# Side-chain variants of a minibinder against alpha/beta-tubulin-N-acetyltransferase 9

The site on alpha/beta-tubulin-N-acetyltransferase 9 posed a problem of mixed chemistry. Charged, polar and hydrophobic side chains lay close together, many of them on loops, and a binder covering them would have to make up for the water it displaced from the polar groups. The binder here was a helical protein of 78 residues. All structures were generated by computer, and the effects on binding were predicted from them rather than measured.

Target sequence: MRLNQNTLLLGKKVVLVPYTSEHVPSRYHEWMKSEELQRLTASEPLTLEQEYAMQCSWQEDADKCTFIVLDAEKWQAQPGATEESCMVGDVNLFLTDLEDLTLGEIEVMIAEPSCRGKGLGTEAVLAMLSYGVTTLGLTKFEAKIGQGNEPSIRMFQKLHFEQVATSSVFQEVTLRLTVSESEHQWLLEQTSHVEEKPYRDGSAEPC

Starting binder sequence: GAAFAAELRAAIAELIQAVRQRFPGESRRFRADLQMVLDYFTERAPEYDDPDESLAIVREQVAEALRRHEELMEERRQ

Each round made one change to the parent sequence, meaning the best-ranked binder at that point.

## 1. R28->G

The change R28->G, in the loop after the binder's first helix, gave a poorer predicted binder and was dropped. Neither version could be placed on the target with confidence, so no contacts explained the result. In general, trading arginine for glycine removes a positive charge and loosens the backbone.

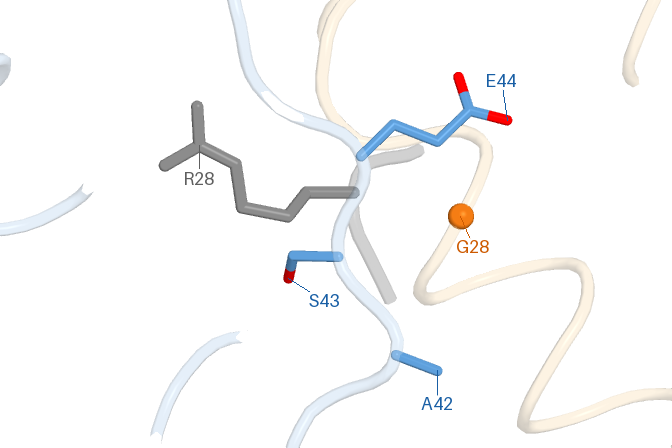
R28->G near target A42, S43 and E44, with the old side chain in gray, the new residue in orange and the target's residues in blue. Only one of the repeated predictions is pictured each time, with dashes for its possible hydrogen bonds; the discussion ignores those that don't recur across predictions.

## 2. A18->E

In helix 1, A18->E was predicted to strengthen binding greatly, and the variant became the parent sequence. The alanine version had no reliable placement, whereas this one settled on the target with E18 against target F170. Glutamate's methylene groups can reach an aromatic ring that alanine cannot, but this contact alone did not establish why the gain was so large.

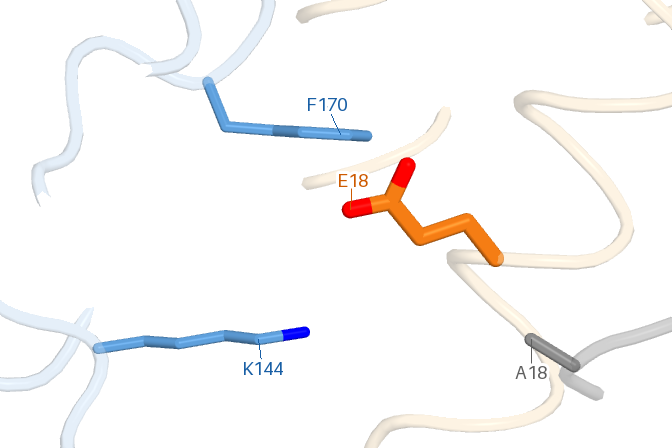
A18->E with target K144 and F170, the old binder overlaid on the new pose.

## 3. P24->G

The predicted effect of P24->G, in the binder's loop, was positive, and the change was carried forward. Proline had rested against target T96 and made a backbone hydrogen bond to target K64, and glycine kept only the hydrogen bond. Nearby, binder F23 gained contact with target K144, while binder R22 no longer held its positive charge close to that lysine. A more flexible backbone may have let these neighbors sit more comfortably.

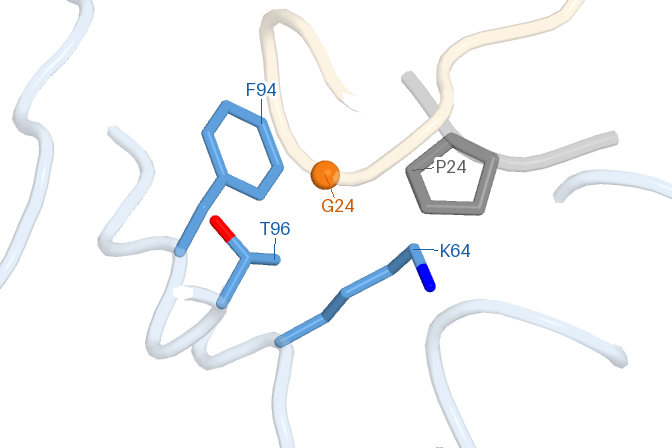
P24->G with target K64, F94 and T96, the old binder overlaid on the new pose.

## 4. R29->T

Further along the loop, R29->T was predicted to weaken binding and was not kept. Arginine had lain against target A42 and formed a salt bridge with target E172. Threonine only grazed target T41, A42 and S43, and binder F23 lost its contact with target K144. The short, neutral side chain probably could not make up for the missing charge pair.

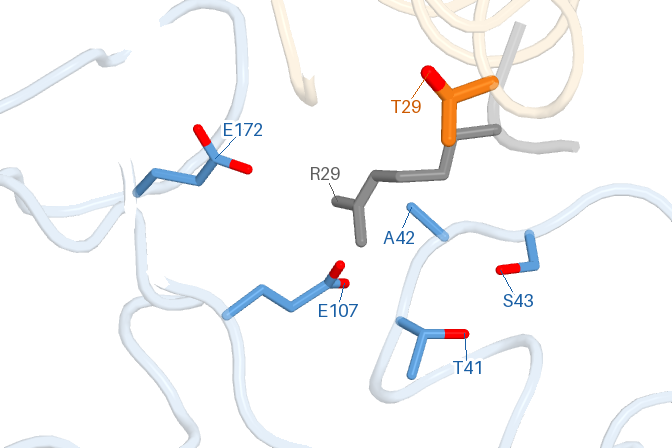
R29->T among target T41, A42, S43, E107 and E172.

## 5. M73->Y

M73->Y, in helix 3, was predicted to be tolerated without benefit, so the parent sequence stood. Methionine had no consistent partner on the target. Tyrosine reached target Q50, and binder R77 gained a salt bridge with target E49. These added contacts may have been too exposed to water to contribute much.

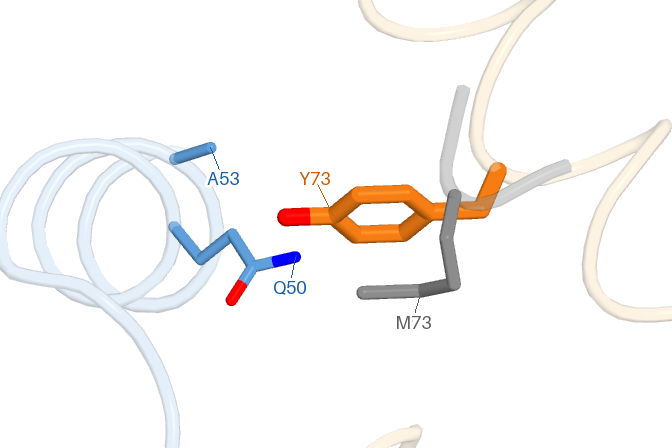
M73->Y with target Q50 and A53, the old binder overlaid on the new pose.

## 6. M36->L

Predicted binding stayed about level with M36->L in helix 2, and methionine was retained. Both side chains lay against target F170. Their similar size and hydrophobic character suggested that either could cover this part of the ring.

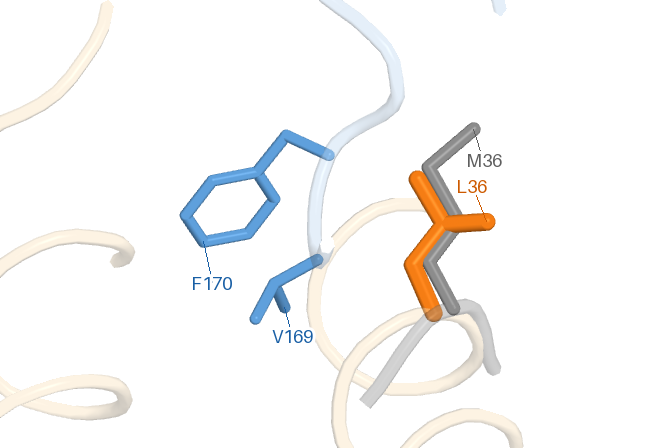
M36->L beside target V169 and F170.

## 7. R76->P

Near the end of helix 3, R76->P had a neutral predicted effect and was not adopted. Neither residue held a steady contact with the target, although the variant brought binder E26 close to the like charge of target E107. Proline usually disrupts a helix, but so near the C-terminus it probably had little structure to disturb.

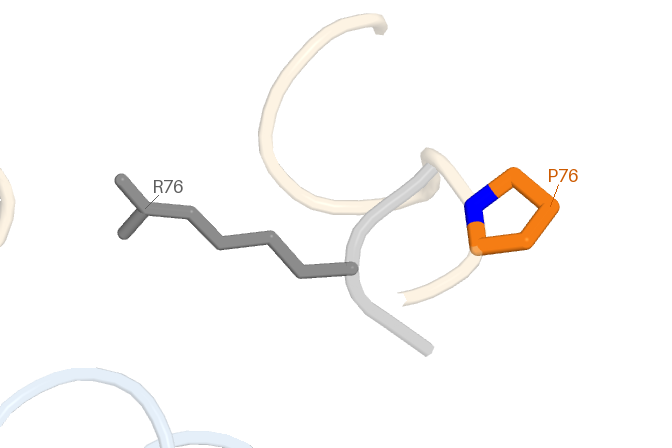
R76->P with the old binder overlaid on the new pose and no target residue near enough to draw.

## 8. V19->F

With V19->F in helix 1, the design was predicted to bind much more weakly, and valine stayed. V19 had nestled against target F170, whereas phenylalanine found no lasting contact. Binder E18 also came away from target F170, and binder F23 from target K144, although binder V37 gained contact with target V169. The ring was probably too bulky for the space that valine occupied.

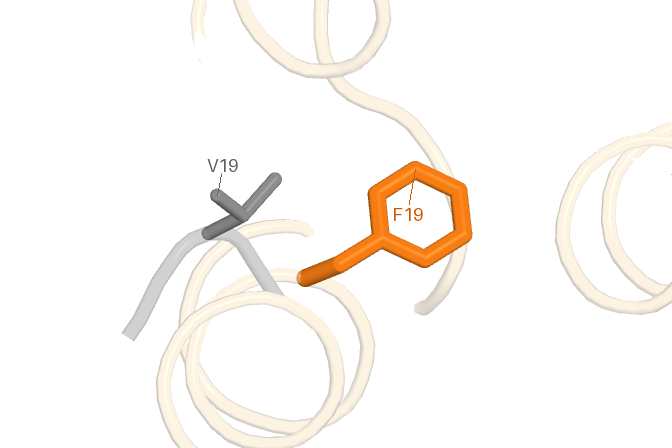
V19->F with the old binder overlaid on the new pose and no target residue within drawing range.

## 9. R29->S

The loop change R29->S produced a far poorer predicted binder and was discarded. Serine kept the contact with target A42 but lost the salt bridge to target E172. Binder F23 left target K144, and the like charge of binder R22 moved close to that lysine. Together with round 4, this pointed to a need for arginine's charge and reach, since touching target A42 was not enough.

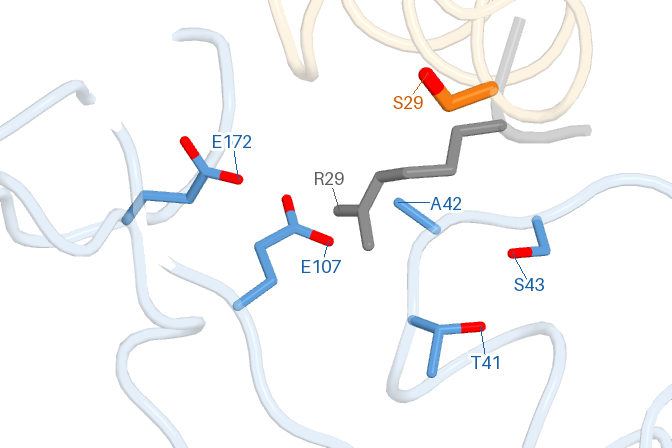
R29->S among target T41, A42, S43, E107 and E172.

## 10. R28->P

R28->P was predicted to be severely damaging, leaving the parent sequence in place. This loop arginine had packed against target M32, S43 and L46, paired its charge with target E51, and shared a backbone-to-backbone hydrogen bond with target E44. With proline, the binder could no longer be placed reliably. Proline restricts the backbone and lacks an amide hydrogen, but flexible glycine had also ranked lower in round 1, so the arginine side chain itself probably mattered.

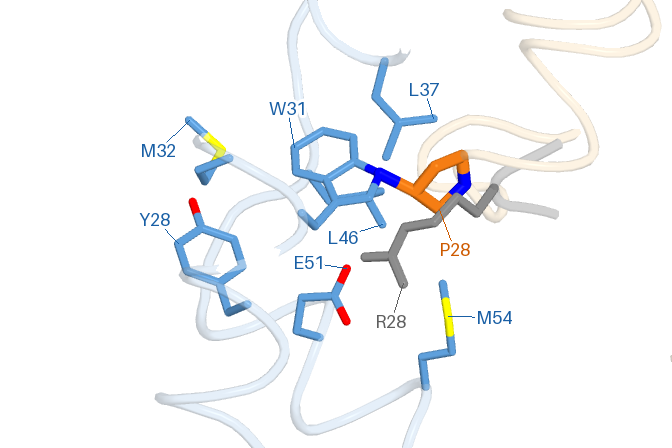
Binder R28->P with target residues including M32, L46, E51 and M54.

## 11. Y40->D

The predicted effect of Y40->D in helix 2 was strongly negative, and the change was rejected. Tyrosine had covered target S168 and V169, while aspartate made no stable contact. The binder shifted on the target, and its R29 lost the salt bridge with target E172. A broad ring on this target loop may have held the binder in position in a way that a small, charged group could not.

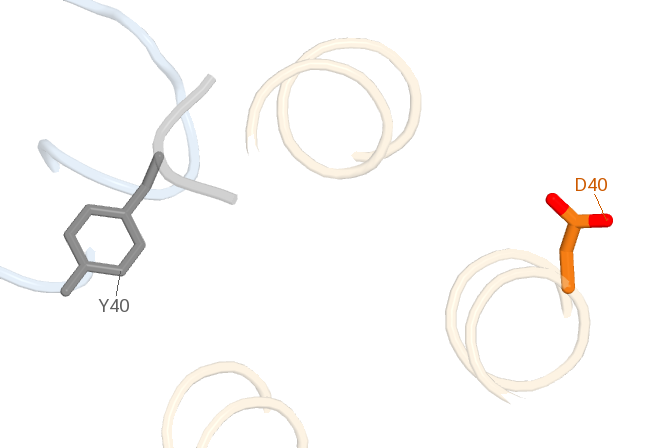
Y40->D with the old binder overlaid on the new pose and no target residue close enough to show.

## 12. D33->Y

D33->Y, also in helix 2, was predicted to be advantageous and entered the parent sequence. Aspartate had touched only target F170. Tyrosine packed against target A42, F170 and E172 and made a hydrogen bond to E172. It probably helped by adding ring surface and replacing a negative charge near that glutamate with a hydrogen-bond donor.

Elsewhere, binder R29 gained contact with target S43, and binder R76 formed a hydrogen bond to target S57. Binder R22 came off target F170, and binder F23 left target F94 and K144, which suggested that the F23 contacts were dispensable.

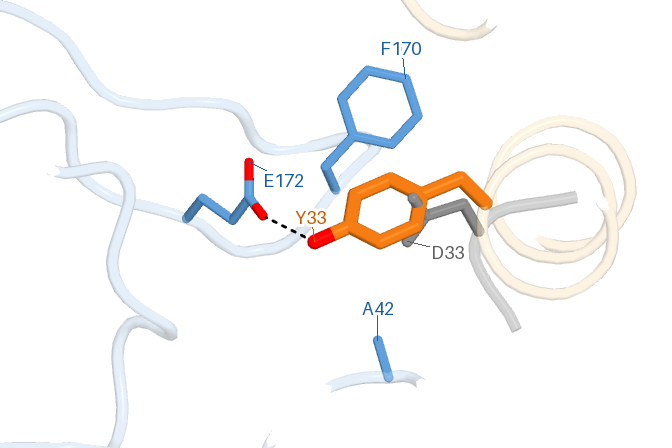
D33->Y beside target A42, F170 and E172.

## 13. L15->E

L15->E in helix 1 gave neither a better nor a poorer predicted binder, so leucine remained. Leucine had touched target V169 and F170, and glutamate kept only V169. Binder E18 gained a salt bridge with target K144, while binder R76 lost its hydrogen bond to target S57. The gains and losses may have roughly canceled.

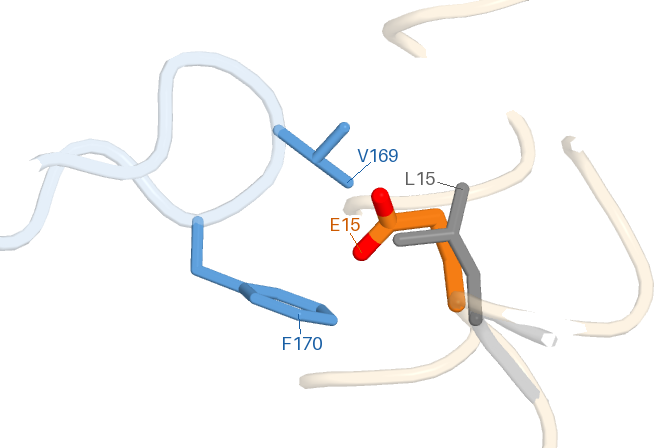
L15->E beside target V169 and F170.

## 14. E18->L

The helix 1 change E18->L was predicted to be tolerated, with no gain, and was set aside. Although hydrophobic, leucine did not maintain glutamate's contact with target F170. Binder R22 gained a salt bridge with target E107 and binder R28 a hydrogen bond to the backbone of target E44, while binder R76 let go of target S57. Packing from position 18 thus appeared to be optional in this parent sequence.

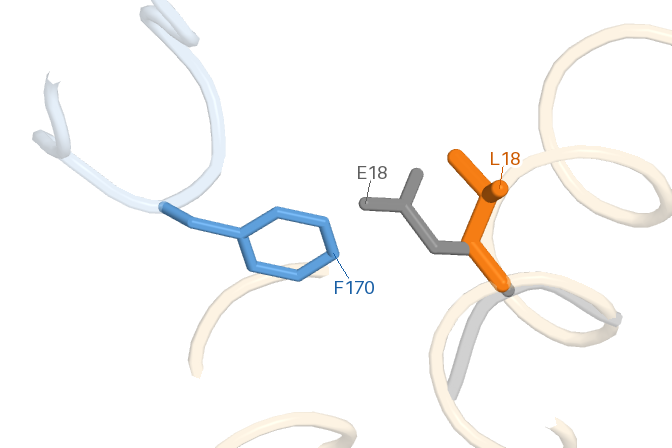
E18->L beside target F170.

## 15. E18->A

Restoring the starting residue with E18->A had essentially no predicted effect, and glutamate was kept. Alanine lost the contact with target F170, and binder R22 gained a salt bridge with target E107. The opposite change had brought a large predicted gain in round 2. One possible reason for the difference was that G24 and Y33, both added since then, held the binder in place without help from E18.

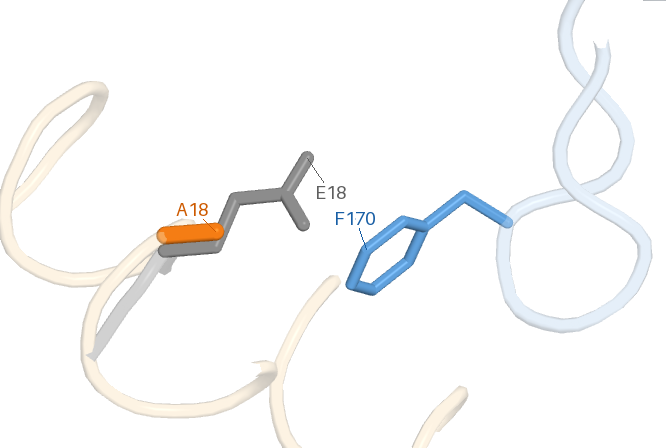
E18->A beside target F170.

## 16. R22->M

The variant carrying R22->M in helix 1 was predicted to bind more weakly and was not taken forward. Arginine had formed salt bridges with target E105 and E172 while lying along target K144, and methionine preserved only the packing. Binder E18 also lost contact with target F170, as did binder R76 with target S57. Since methionine offers length without charge, the missing salt bridges were the likeliest cause.

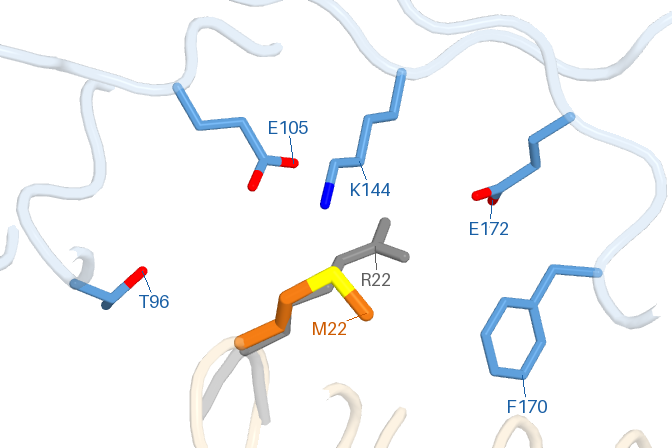
R22->M among target T96, E105, K144, F170 and E172.

## 17. R76->A

In helix 3, R76->A left predicted binding about the same, and the parent sequence was unchanged. Arginine had made a hydrogen bond to target S57 and a salt bridge with target D61, whereas alanine had no regular partner. As in round 5, polar contacts from this end of the binder seemed to count for little, perhaps because water competed for them.

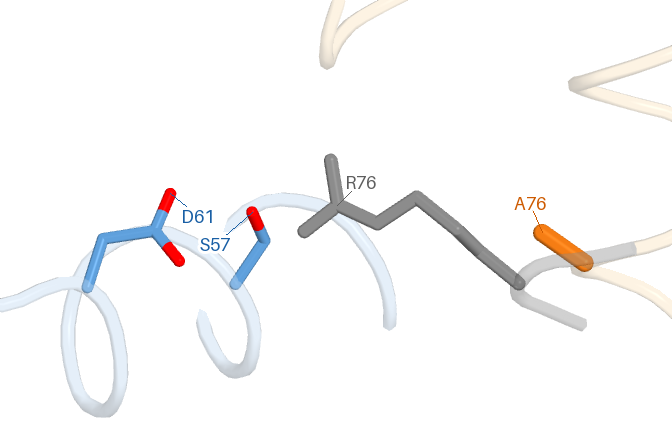
R76->A beside target S57 and D61.

## The overall best design and what the predictions favored

The best design was the round 12 variant, which combined A18->E, P24->G and D33->Y. It had a confidently modeled interface and was a far better predicted binder than the starting sequence.

Final binder sequence: GAAFAAELRAAIAELIQEVRQRFGGESRRFRAYLQMVLDYFTERAPEYDDPDESLAIVREQVAEALRRHEELMEERRQ

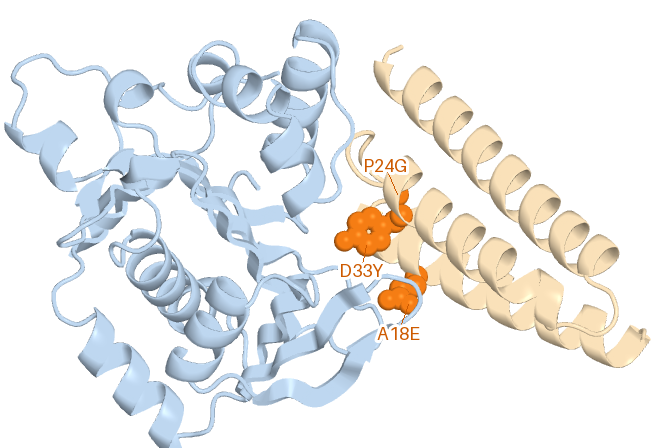
The whole final complex, with the target in pale blue, the binder in pale orange and the side chains that differ from the start as orange spheres.

The predictions favored arginines at binder positions 22, 28 and 29, facing the target's glutamates. In the final model, R22 paired with target E105 and E172, and R28 with target E51. R29 paired with target E107, having reached target E172 in an earlier parent sequence. Every uncharged replacement tried at these positions ranked lower. In the loop leading to R28, glycine was preferred to proline at position 24.

They also favored well-fitted hydrophobic cover for the target loop from S168 to F170, supplied by binder L15, V19, Y33, M36, V37 and Y40. Position 19 suited a compact side chain, position 33 a ring able to donate a hydrogen bond, and position 40 a tyrosine over a small acid. Position 36 accepted methionine or leucine, and position 15 tolerated glutamate. Glutamate at 18 helped greatly in the starting sequence but was replaceable later, and changes at 73 and 76 made little difference.

On these predictions, the changes to avoid were a bulky ring at 19, aspartate at 33 or 40, and loss of the arginine at 22, 28 or 29.